The target is the single-stranded DNA-binding protein from an unclassified member of candidate division Zixibacteria.

Target sequence: MSQTKLPSLNKVIIIGNLTRDPELRFTQSGVPVVNFKIASNKRYKDSLGIVKEDVCYIGVVAWEKLAESCRDYLKKGSAVLVEGELRSRLKENEDGTKRNFVEIKAFYIQFLDKKGEALTLETNSNLESTVSGNETDSLSGKS

Starting minibinder: SIHRRRARRAIAEAMRNYPPKEAFERVWNYWLDFWDNADALGISDDDFKAISAELREAERELRERIAQ

All structures and binding outcomes here are computed predictions, with no experimental measurements behind them.

## Design 1: W35F

W35, in the binder's second helix, packs against the target's N35, F36, K37 and G59. W35F is predicted to impair binding severely. No reliable pose emerges. The smaller ring may cover this patch less well, at least in the starting sequence, which remains the reference.

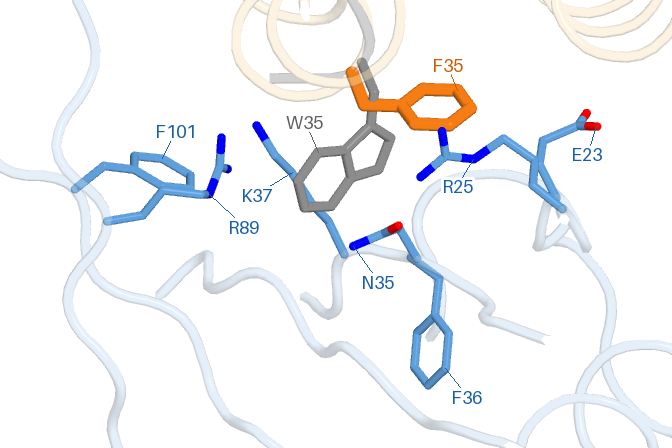
W35F on the reference pose near target N35, F36 and K37, with the old side chain gray, the new one orange and target residues blue. The close-ups each come from a single predicted structure, whose polar contacts are dashed; the discussion ignores those that don't recur across predictions.

## Design 2: L32I/R63K

L32 in helix 2 only grazes the target, while R63 in helix 3 hydrogen-bonds to the backbone of target F26 and lies against F26, T27 and Q28. The variant is dropped, as it is predicted to bind far worse. I32 stays peripheral, and K63 keeps only the Q28 contact. Lysine may be unable to replace arginine's flat, hydrogen-bonding tip, though L32I could share the blame.

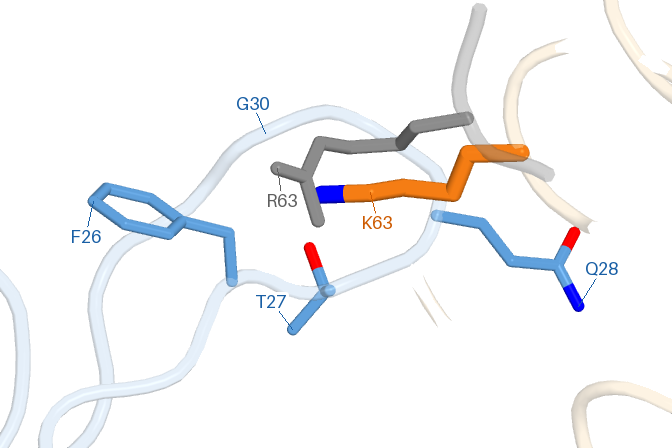
R63K beside target F26, T27 and Q28.

## Design 3: D39Q/S52Y

D39 in helix 2 forms a salt bridge with target R20, and S52 in helix 3 rests on target E23. Together, the mutations give a badly compromised predicted affinity. The complex cannot be modelled with confidence; lost charge at 39 and added bulk at 52 are both plausible causes.

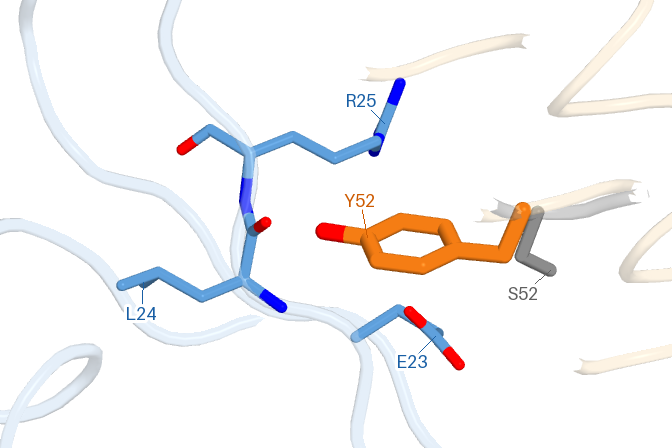
S52Y on the reference pose near target E23, L24 and R25.

## Design 4: K21T

K21, early in helix 2, hydrogen-bonds to target Q28 through a backbone contact. Carrying K21T, the binder is predicted to bind better and becomes the reference.

T21 keeps that bond. Elsewhere, W35 gains a backbone hydrogen bond to target K37, and D36 moves its salt bridge from K37 to target R89. Shedding a positive charge may suit this basic surface, but the local contacts do not explain the gain.

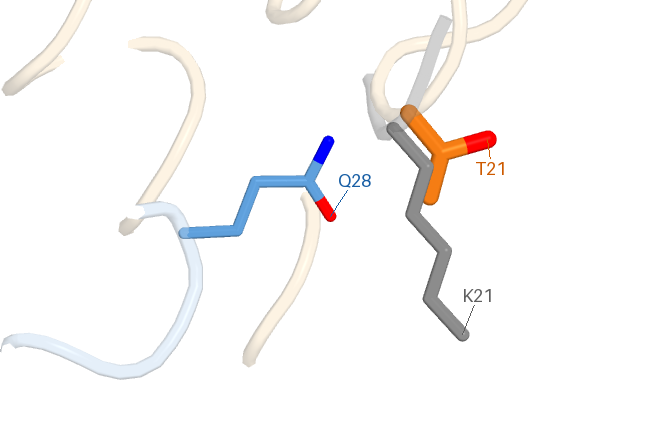
K21T beside target Q28.

## Design 5: L32A

In the new reference, the binder's L32 packs on target R89. For predicted binding, L32A is a large step backward. Alanine no longer reaches R89, both newly gained interactions disappear, and the binder's R56 stops packing on target R25. Leucine may hold R89 in place for D36.

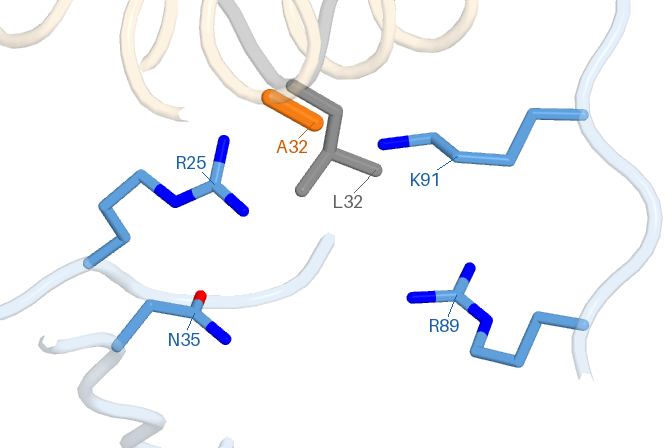
L32A among target R25, N35, R89 and K91.

## Design 6: D39R/E59I

The binder's D39 and E59, the latter in helix 3, pair with target R20 and R25 respectively. D39R/E59I is expected to weaken binding greatly. No dependable pose is found. Reversing one charge and erasing the other would remove both salt bridges, though their separate costs are unknown.

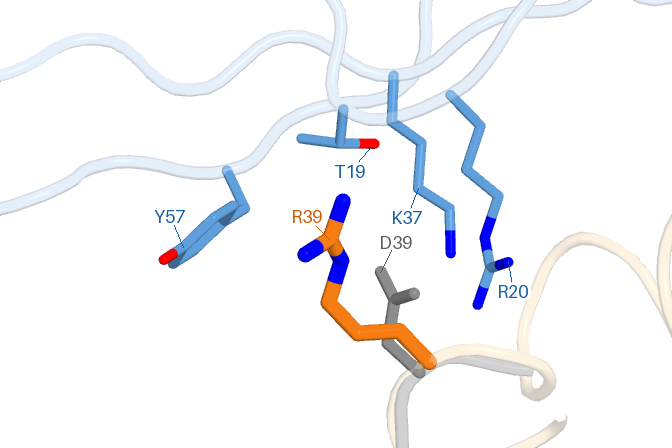
D39R on the reference pose near target T19, R20 and K37.

## Design 7: S52H

The binder's small S52 sits against target E23. The S52H variant is expected to bind far worse and is discarded. Its placement on the target is uncertain. A ring may crowd E23, which the binder's W31, F48 and R56 also contact.

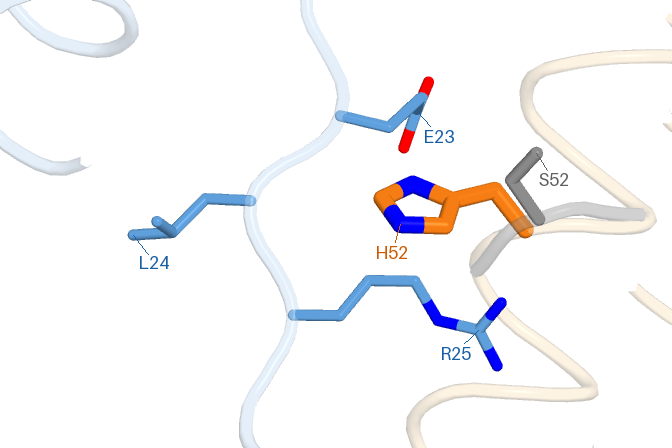
S52H on the reference pose near target E23, L24 and R25.

## Design 8: F48Y

F48, in the binder's third helix, packs on target R20 and E23. Introducing F48Y sharply lowers the predicted affinity, and no convincing complex forms. Tyrosine adds only a hydroxyl, so the site may lack room or a hydrogen-bonding partner for it.

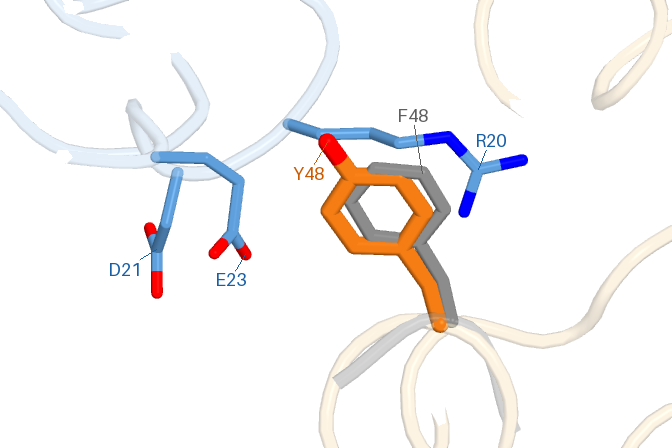
F48Y on the reference pose near target R20, D21 and E23.

## Design 9: I43V/E59N

I43, in the loop between helices 2 and 3, makes a backbone hydrogen bond to target R20, while E59 pairs with target R25. With both mutations, the binder is predicted to bind far worse than the reference.

V43 keeps its bond, but N59 trades the salt bridge for a hydrogen bond to the backbone of target F26. The binder also loses bonds to target Q28, K37 and D21. The missing charge is a likely contributor, although valine could also unsettle the loop.

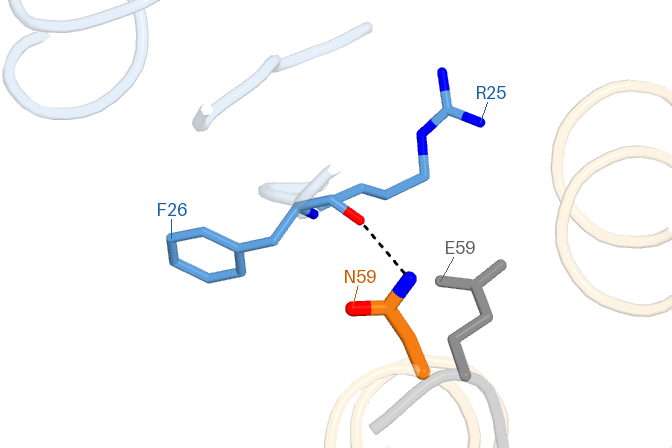
E59N beside target R25 and F26.

## Design 10: S44W

The binder's loop residue S44 only brushes target R20. S44W is a major setback for predicted binding. Tryptophan makes just as little contact, so the interface does not explain the loss. Serines just before a helix often cap it, and that role may matter here.

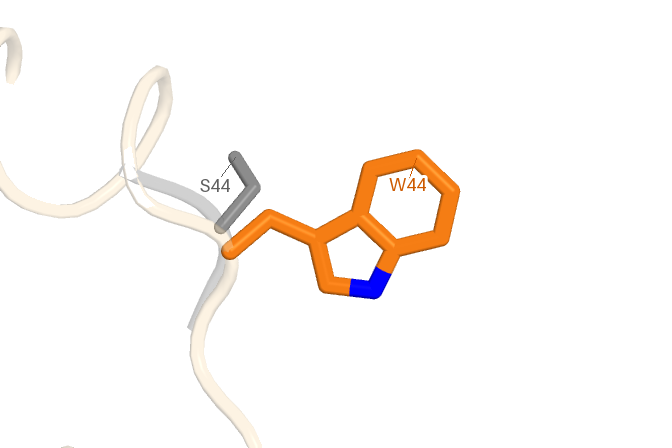
S44W, with no target residue close enough to draw.

## Design 11: W35F/D47E

The binder's W35 packs on target N35, F36, K37 and G59 and has a backbone hydrogen bond to K37. D47, in helix 3, makes no lasting target contact. W35F/D47E is predicted to improve binding, and it becomes the reference.

F35 gives up G59 but keeps the rest, while E47 stays off the interface. D39 gains a salt bridge to target K37, S44 a backbone hydrogen bond to target R20, and K49 packing on target D21. W35F fared badly in design 1, so its effect seems to depend on K21T, D47E or both. Glutamate favors helices more than aspartate does, but neither new mutation can be credited alone.

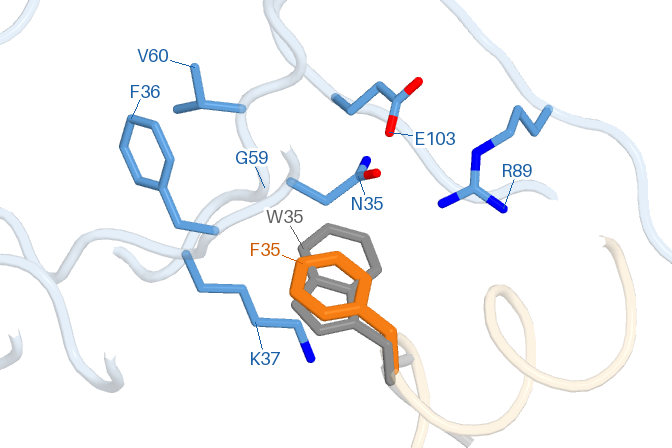
W35F beside target N35, F36, K37 and G59.

## Design 12: I43V/S52N

The binder's I43 still has its backbone bond to target R20, and S52 now lies only lightly against target E23. This variant is set aside, with much weaker predicted binding. V43 retains its bond and N52 hydrogen-bonds to E23, yet D39 loses its bridge to target K37. A new hydrogen bond may not make up for crowding at 52 or altered loop packing.

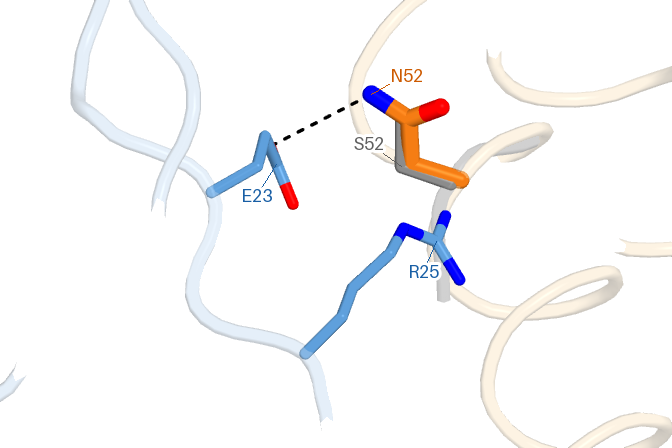
S52N beside target E23 and R25.

## Design 13: F35E

The binder's F35 covers target N35, F36 and K37. With F35E, predicted affinity falls steeply. Glutamate hardly engages the target and forms no salt bridge with K37. The binder's W31 also loses target N35, F48 loses E23, and D39 loses its K37 bridge. This patch appears to need a ring's broad surface more than a complementary charge.

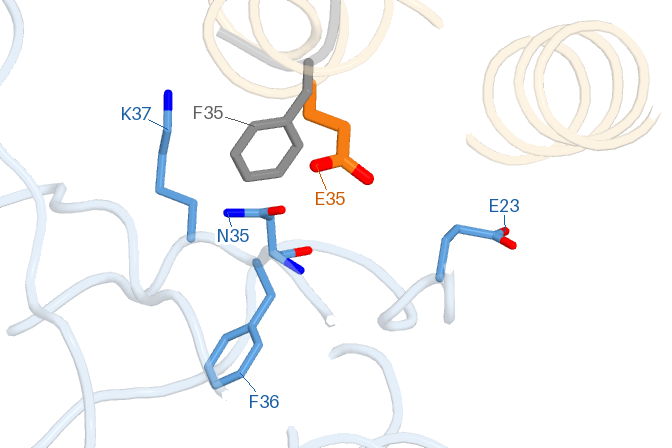
F35E near target E23, N35, F36 and K37.

## Design 14: S44Y/R56E

The binder's S44 has a backbone hydrogen bond to target R20, and R56 in helix 3 pairs with target E23 while packing on R25. Carrying S44Y/R56E, the binder is expected to bind far worse than the reference. No trustworthy pose results. E56 would face a like charge in E23, and Y44 may disturb the loop as W44 perhaps does.

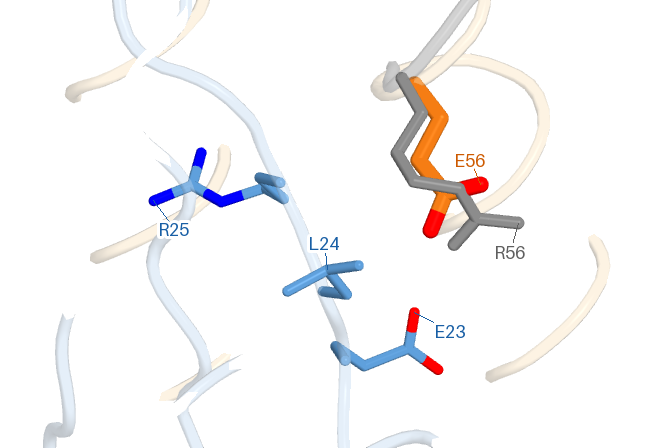
R56E on the reference pose near target E23, L24 and R25.

## Design 15: S52T/E59I

The binder's S52 skims target E23, and E59 is salt-bridged to target R25. In predicted binding, S52T/E59I falls far behind the reference. The binder shifts, neither new residue holds a steady contact, and W31 and F48 both leave E23. Besides the lost salt bridge, two β-branched side chains may strain helix 3.

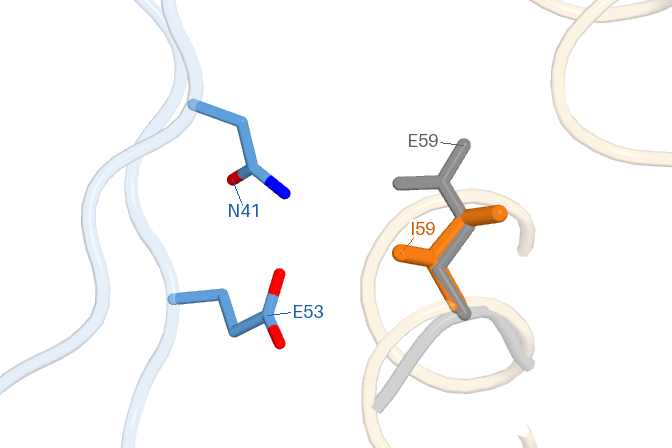
E59I, with the old binder laid onto the new pose, near target N41 and E53.

## Design 16: S52P/R63Q

The binder's S52 borders target E23, while R63 bonds to the backbone of target F26 and packs on Q28. S52P/R63Q is predicted to damage binding heavily, and the pose is unresolved. Proline tends to break helices, and glutamine lacks arginine's reach; either could be responsible.

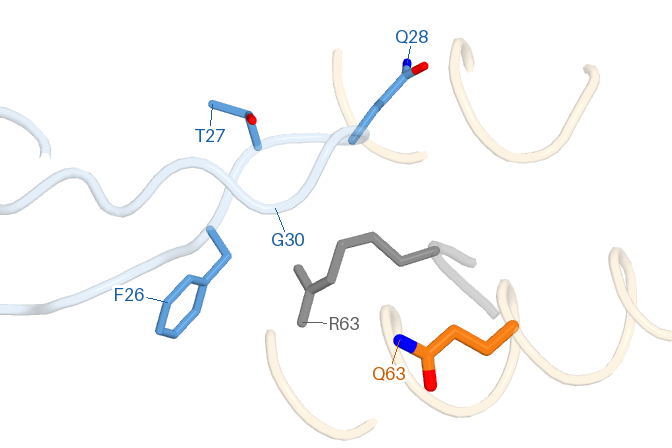
R63Q on the reference pose near target F26, T27 and Q28.

## Design 17: W28S/A38K

In helix 2, W28 spreads across target R25, F26, T27 and V33 and makes a backbone hydrogen bond to R25, while A38 just reaches target R20. The variant is dropped, since it is predicted to bind far worse. It has no well-defined pose. Serine would leave a broad patch uncovered, and lysine may be repelled by R20.

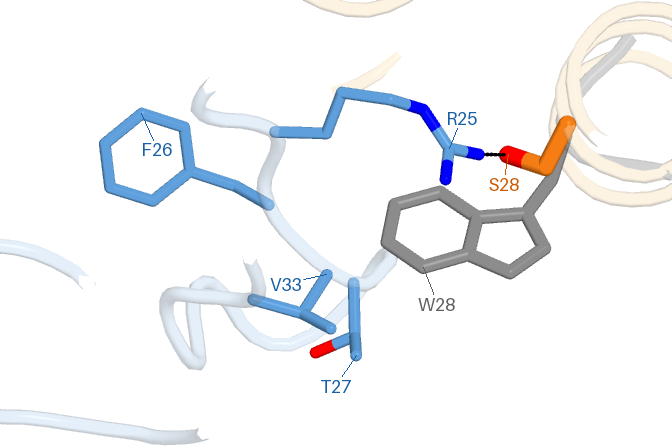
W28S near target R25, F26, T27 and V33.

## What the target wants

The best binder is design 11, which carries K21T/W35F/D47E and is predicted to bind far better than the start.

Final sequence: SIHRRRARRAIAEAMRNYPPTEAFERVWNYWLDFFDNADALGISDDEFKAISAELREAERELRERIAQ

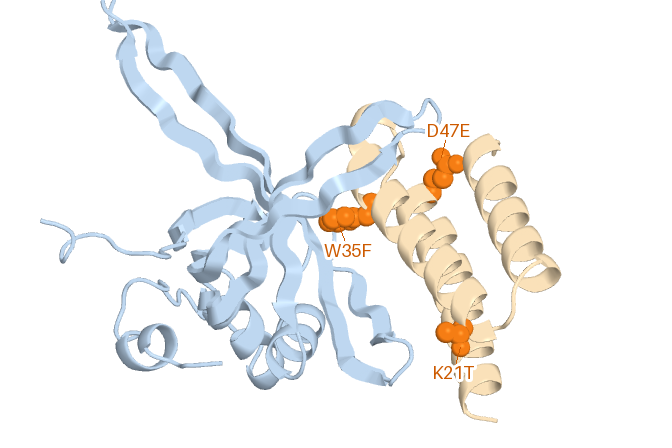
The final complex, with the target pale blue, the binder pale orange and the mutated side chains as orange spheres.

The predictions favor aromatic residues laid over the target's strands: the binder's F24 on T27 and Q28, W28 on R25 to T27 and V33, W31 on E23, R25 and N35, and F48 on R20 and E23. Position 35 also wants a ring, with the choice depending on the surrounding sequence. Leucine is favored at 32 and threonine over lysine at 21.

Around this core, the models favor acids facing the target's basic residues: the binder's D33 with K91 and R99, D36 with R89 and K91, D39 with R20 and K37, D45 with R20 and K76, and E59 with R25. In return, the binder's K49 and R56 meet target D21 and E23, and R63 reaches the backbone of target F26. Several of these positions are never mutated, or only in pairs, so their individual importance is inferred.

The predictions argue against replacing serine at 52, adding bulk at 44, adding a hydroxyl at 48, trimming the side chain at 28 or 32, placing an acid at 35, and neutralizing or reversing the paired charges.